Nanobody substitutions against a DUF1697 domain-containing protein

The target is a DUF1697 domain-containing protein from a Pyrinomonadaceae bacterium.

Target sequence: MSKSTKTLERKVESLLQETFGYRVATFIRSTSEVANIAEYKPFDDSELDADGNVLYIAFTADEPSTESKRMLLTFITEVDDFKVYGREVYWLSRKNISESKFSGAQLERILRMPATIRNANTVKRIAFKYALFADKNTSH

Starting nanobody, numbered sequentially rather than by an antibody scheme: QVQLQESGGGLVQPGGSLRLSCAASGTDSEIYYMGWYRQAPGKERELVASIAYSGYKKYAESVEGRFTISRDNVKNTLYLQMNSLKPEDTAMYYCRDELYESWGQGTQVTVSS

Computed backbone of the complex, before any changes:
Amino acid sequence: MSKSTKTLERKVESLLQETFGYRVATFIRSTSEVANIAEYKPFDDSELDADGNVLYIAFTADEPSTESKRMLLTFITEVDDFKVYGREVYWLSRKNISESKFSGAQLERILRMPATIRNANTVKRIAFKYALFADKNTSH
Amino acid sequence: QVQLQESGGGLVQPGGSLRLSCAASGTDSEIYYMGWYRQAPGKERELVASIAYSGYKKYAESVEGRFTISRDNVKNTLYLQMNSLKPEDTAMYYCRDELYESWGQGTQVTVSS
């Protein structure tokens, strides 16, 4: 990673913090990546739309290892479900069944790397605001 | 590595039953998270049923109450019991190991009078 790439990462992080009150981890996602992540459906609509279900998205620097994926799959229950795709972990919590015993700290231990975890609705809001931001910049 | 072999498909009349099997073999044949998918002509492959390491099972709405997923961890075999079959169930059925993202070759199920 070049010095100019790291400088850009810091500028983007500062802008996101100022605009959304949200600190993005030190790892960059492009605007197209964020849009794709926001639109990706790791579970069926019946699950995503069910009352009491919450989808979390965990952002990591690298794709989780096969061993980390294997370990994560052993934590799938009727309450907590997981899908790994690319450099993201999608965590569905079915809170109407019971309180989850899983946590972000436990996810980081399984992955053996830091993770920034956000509600999927927050990620969609960021993707939408970034698209509006880009439209204003290109309409000049 | 895991190798998956489906069997048990065939031609059956509406209302009939079939039992599909998926034998897992190789050095990584232990069942952690597996599922059955199906693909009808001209349609995308869709999840039919899955079973997690904990024993938690999920079903597509279109098959719930009619299909039952199960496994035998001694034989490393995944099963799909299909009852009350309908013409709409006609498809190529595939098993998938979700950890290794491996597919079997598929077994055809045809429900026709």

All structures and effects on binding described here are computed, and none has been measured.

1. Q: What happens when Ala52, in the nanobody's CDR2, is changed to Gly? A: The predicted effect is negative, and the starting design is kept. Glycine removes a methyl group and allows the backbone more freedom. Neither version can be placed reliably on the target, however, so there are no contacts to explain the difference.

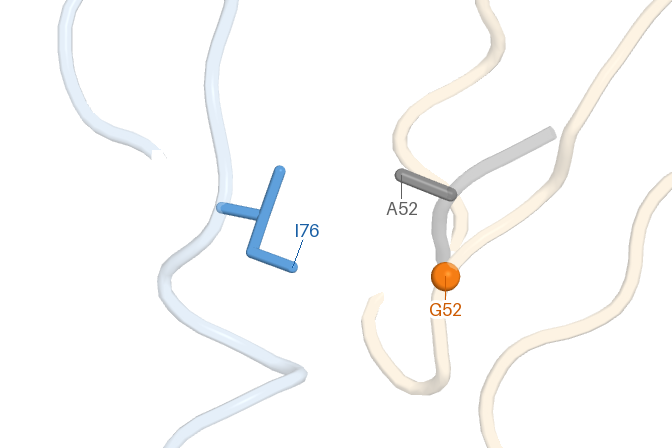
Ala52 to Gly near target Ile76, with the old side chain in gray, the new one in orange and target residues in blue. In every panel, a dashed line is a polar contact in that particular model; only those that persist from model to model count as bonds in the text.

2. Q: How does the starting design respond to Glu101 to Asn in CDR3? A: The mutant is a far better predicted binder and becomes the best design so far. The model now settles on a credible complex, in which Asn101 hydrogen-bonds to the backbone of target Val84 and rests against the neighboring Tyr85. A neutral amide probably suits this target strand because it can donate a hydrogen bond, which a charged carboxylate cannot.

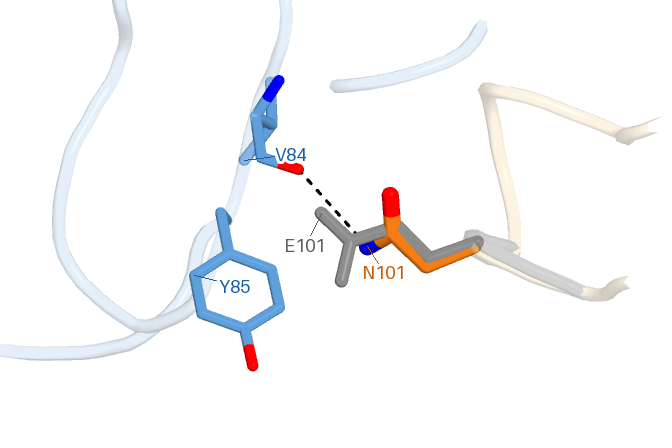
Glu101 to Asn beside target Val84 and Tyr85, with the old binder laid onto the new pose.

3. Q: With Asn101 in place, what is the effect of Tyr32 to Val in CDR1? A: It is predicted to be negative, so Tyr32 stays. The tyrosine lies against Arg70 on a target helix, whereas the shorter valine meets Leu73. Elsewhere, binder Glu30 and Lys58 gain salt bridges to target Arg70 and Asp81, respectively. But binder Tyr37 loses its hydrogen bond to target Lys83, binder Glu98 its salt bridge to the same lysine, and binder Leu47 its backbone hydrogen bond to target Asp44. The interface seems to shift, giving up more than it gains.

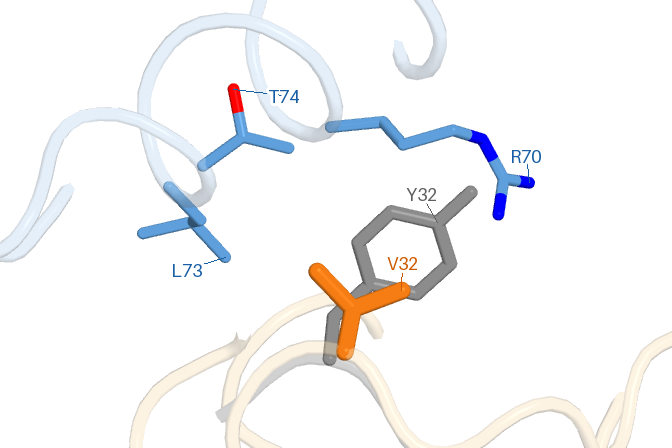
Tyr32 to Val, shown with target Arg70, Leu73 and Thr74.

4. Q: What follows from Tyr33 to Gln, also in CDR1? A: This gives a far poorer predicted binder and is set aside. Tyr33 nestles among target Leu73, Ile76 and Lys83 and hydrogen-bonds to Asp81, linking helix, loop and strand. With glutamine, no dependable complex emerges. Although it can form hydrogen bonds, it lacks the broad ring that probably fills this space.

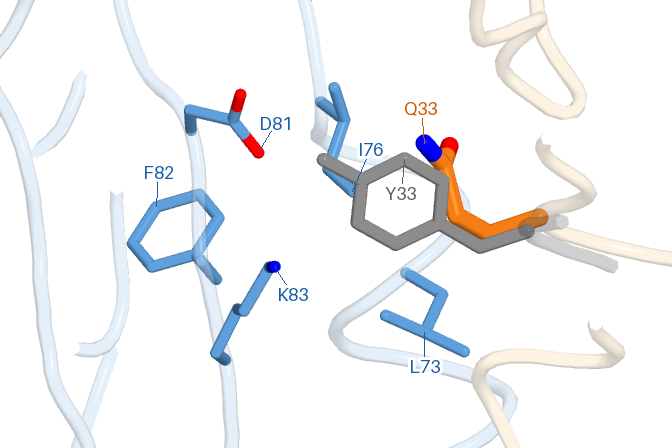
Tyr33 to Gln among target Leu73, Ile76, Asp81, Phe82 and Lys83.

5. Q: How does Ser54 to Asn in CDR2 fare? A: The predicted effect is positive, making this mutant the best design so far. Serine only grazes Ile76 in a target loop, while asparagine hydrogen-bonds to that residue's backbone, plausibly thanks to its longer reach. Binder Arg96 also no longer sits close to target Lys83, which may ease repulsion between their positive charges.

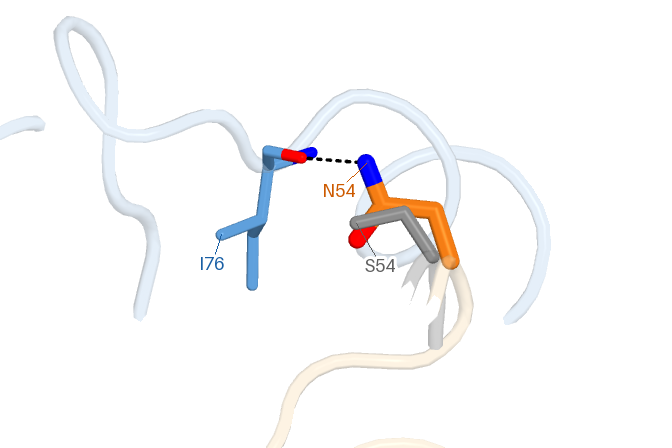
Ser54 to Asn next to target Ile76.

6. Q: In the design carrying Asn54 and Asn101, what does Arg96 to Asn in CDR3 do? A: Its predicted effect is strongly negative, and Arg96 is retained. The arginine makes only glancing contact with target Tyr40, yet the mutant has no trustworthy placement. So light a contact does not explain the loss. Arg96 may instead support the shape of CDR3.

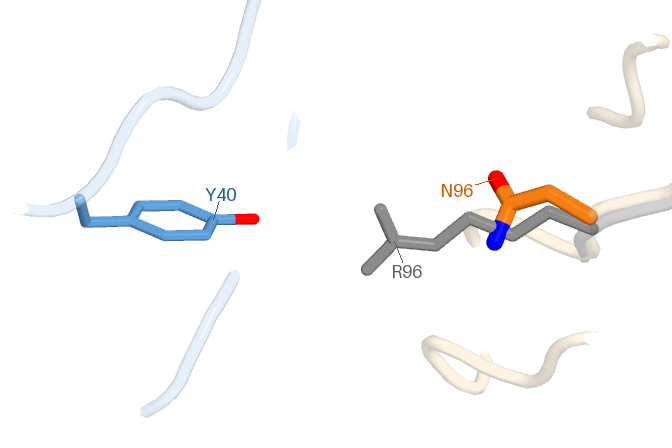
Arg96 to Asn near target Tyr40.

7. Q: What is the result of Tyr33 to Leu in CDR1? A: The mutant is a much poorer predicted binder and is dropped. Leucine might seem a match for target Leu73 and Ile76, but the model no longer finds a convincing complex. It has neither tyrosine's flat ring nor the hydroxyl that bonds to target Asp81, which suggests that hydrophobicity alone is insufficient here.

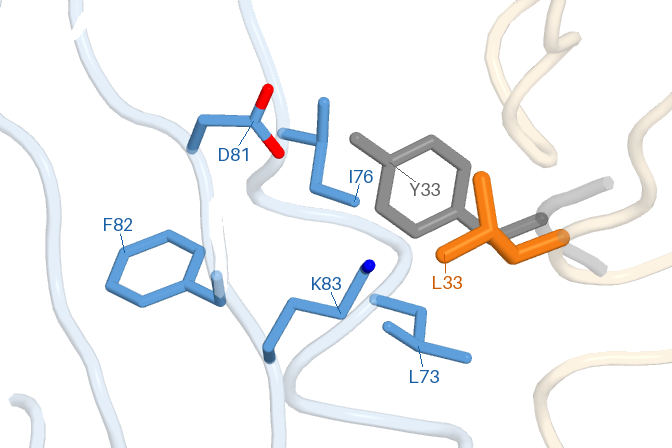
Tyr33 to Leu, with target Leu73, Ile76, Asp81, Phe82 and Lys83.

8. Q: And Tyr56 to Leu in CDR2? A: A better predicted binder results, and it takes over as the best design so far. Both side chains lean on Thr77 and Glu78 in the target loop, and binder Lys58 loses its contact with target Glu47. These contacts offer no clear reason for the gain, though the smaller leucine may fit the loop more comfortably.

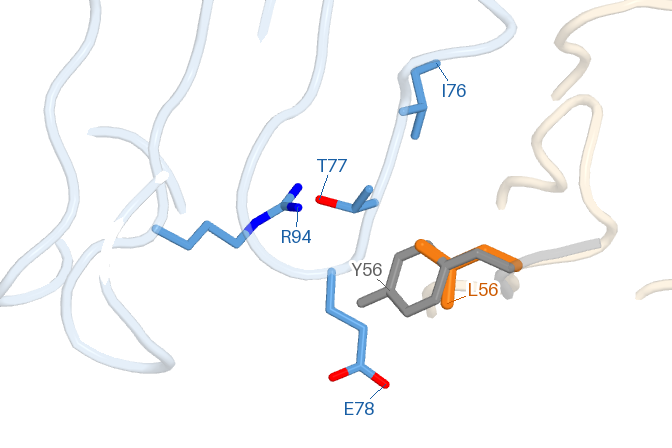
Tyr56 to Leu alongside target Ile76, Thr77, Glu78 and Arg94.

9. Q: With Asn54, Leu56 and Asn101 carried forward, how does Tyr33 to Lys compare? A: The predicted effect is negative, so the tyrosine remains. Lysine still touches target Leu73 and Ile76 and replaces the hydrogen bond to Asp81 with a salt bridge, but it loses the ring's packing against Asp81 and Lys83. Binder Tyr32 gains contact with target Thr74, while binder Glu98 stops packing against target Lys83 and binder Arg96 comes near that lysine's positive charge. A long chain with a tip that engages Asp81 apparently does part of tyrosine's job, which could explain why the loss is milder than with glutamine or leucine.

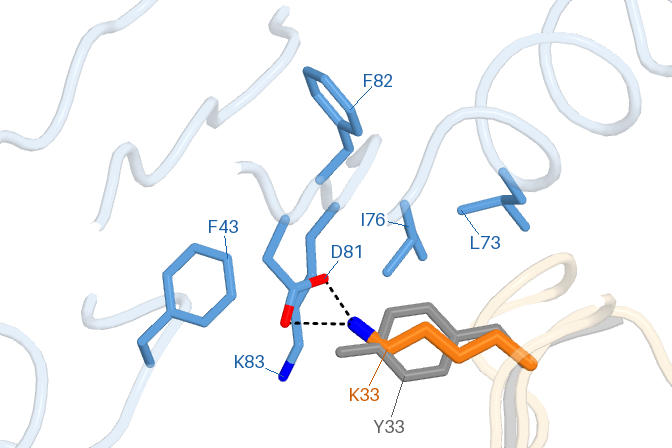
Tyr33 to Lys amid target Phe43, Leu73, Ile76, Asp81, Phe82 and Lys83.

10. Q: What comes of Asn101 to Met in CDR3? A: This mutant is a poorer predicted binder, and Asn101 is kept. Methionine preserves the contact with target Tyr85 but gives up the hydrogen bond to the Val84 backbone. Binder Arg96 also ends up near the like-charged target Lys83. Packing against Tyr85 seems unable to make up for the missing polar bond.

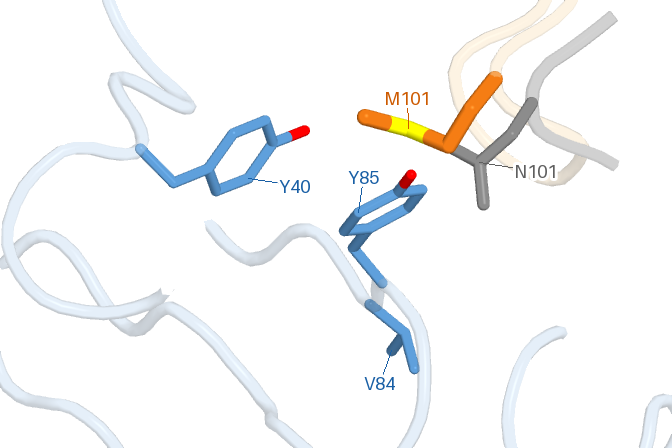
Asn101 to Met, shown with target Tyr40, Val84 and Tyr85.

11. Q: How does Glu98 to Asp in CDR3 turn out? A: The predicted effect is essentially neutral, and the best design so far keeps Glu98. Either acid sits against target Lys83 and forms a salt bridge with it. The long, flexible lysine can presumably accommodate a partner that is one carbon shorter.

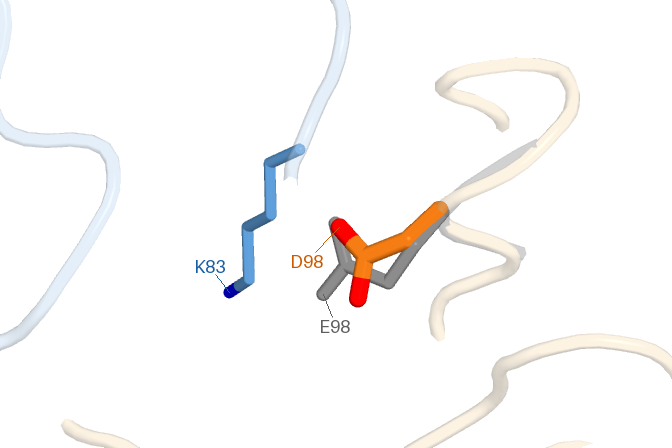
Glu98 to Asp beside target Lys83.

12. Q: What does Asn101 to Asp in CDR3 bring? A: The predicted effect is sharply negative, and the substitution is discarded. Aspartate has almost the same shape as asparagine and still touches target Tyr85, but the hydrogen bond to the Val84 backbone disappears. Both acids tried here do much worse than asparagine, while methionine costs less. This suggests that the site favors a hydrogen-bond donor and also penalizes negative charge.

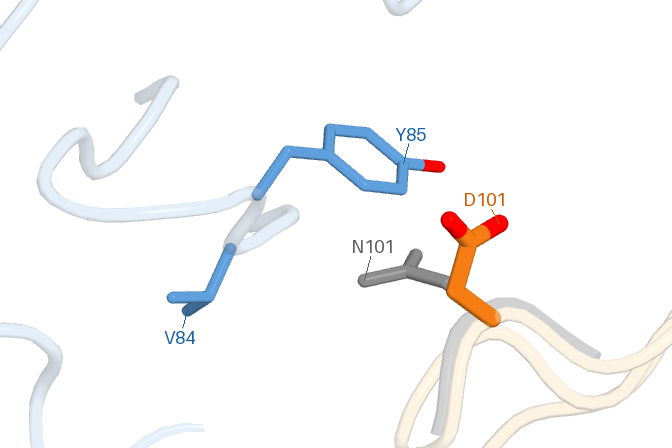
Asn101 to Asp next to target Val84 and Tyr85.

13. Q: What happens with Tyr33 to Leu now that the design contains Leu56? A: It is again a far poorer predicted binder and is not adopted. Tyrosine's contacts with target Leu73, Ile76, Asp81 and Lys83 give way to an uncertain placement. The gain at position 56 does not appear to lessen the dependence on Tyr33.

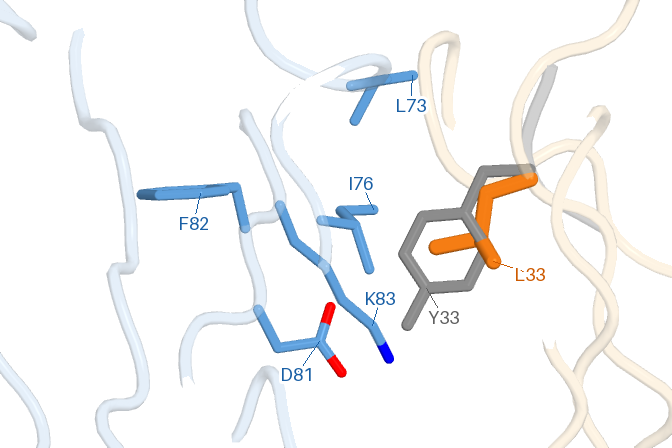
Tyr33 to Leu, with the mutant laid onto the earlier design's pose, near target Leu73, Ile76, Asp81, Phe82 and Lys83.

14. Q: What about Tyr33 to Ile at the same CDR1 position? A: Here the predicted effect is heavily negative, and Tyr33 stays. As with leucine, the complex cannot be modelled with confidence. A short, branched side chain probably cannot span the space between target Leu73 and Lys83, and it has no polar group to offer Asp81.

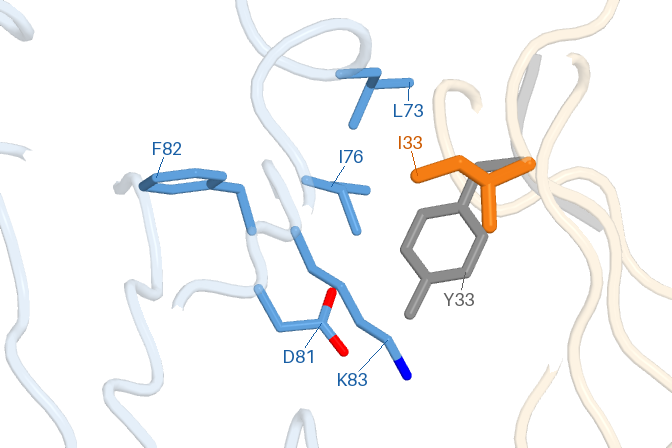
Tyr33 to Ile, with the mutant laid onto the earlier design's pose, near target Leu73, Ile76, Asp81, Phe82 and Lys83.

15. Q: What is the effect of Leu99 to Trp in CDR3? A: Tryptophan makes for a much poorer predicted binder, so Leu99 is retained. Leucine tucks against Lys69, Arg70 and Leu73 on the target helix, where the carbon chains of the basic residues can add to a nonpolar surface. The mutant has no reliable fit to the target, perhaps because the rigid double ring is too bulky for this spot.

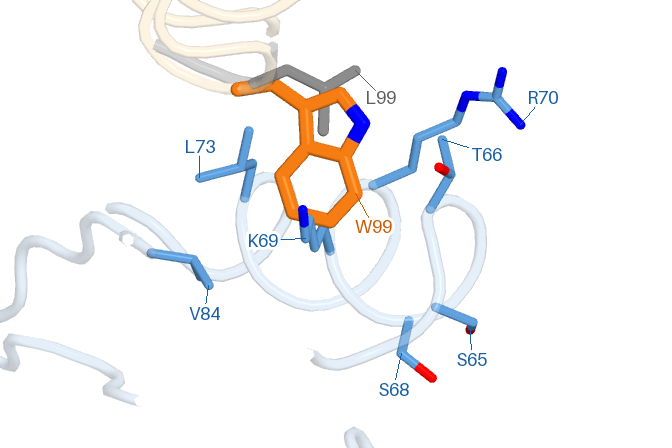
Leu99 to Trp, with the mutant laid onto the earlier design's pose, beside target residues including Thr66, Lys69, Arg70, Leu73 and Val84.

The best design overall combines Ser54 to Asn, Tyr56 to Leu and Glu101 to Asn. It is a far better predicted binder than the starting nanobody, and its interface is modelled with confidence.

Final sequence: QVQLQESGGGLVQPGGSLRLSCAASGTDSEIYYMGWYRQAPGKERELVASIAYNGLKKYAESVEGRFTISRDNVKNTLYLQMNSLKPEDTAMYYCRDELYNSWGQGTQVTVSS

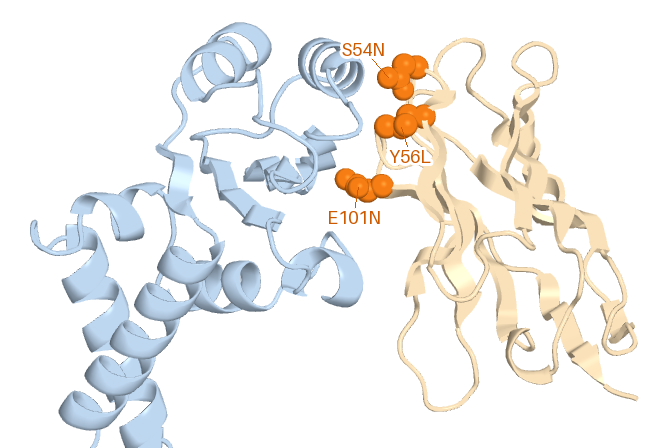
The whole final complex, with the target in pale blue, the binder in pale orange and the side chains that differ from the start as orange spheres.

What does this target want from a binder? Along its strand, the predictions favor a neutral amide at binder position 101 to bond with the Val84 backbone, and an acid at 98, either Glu or Asp, to pair with Lys83. Between helix and strand they favor tyrosine at 33, with its ring against target Leu73, Ile76 and Lys83 and its hydroxyl bonded to Asp81. Every replacement tried there does worse.

On the target helix, the predictions favor leucine at binder position 99 and tyrosine at 32. Along the target loop, they favor asparagine at 54 for the Ile76 backbone and leucine at 56 against Thr77 and Glu78. Arg96 is worth keeping despite its slight contact, as is Ala52, which touches target Ile76 in the final model. Binder Tyr37, Leu47, Tyr53, Lys58 and Tyr100 also meet the target, but their preferences are untested.

The predictions argue against an acid or methionine at binder position 101, a smaller or purely aliphatic replacement for Tyr33, valine at 32, glycine at 52, asparagine at 96 and a side chain as bulky as tryptophan at 99.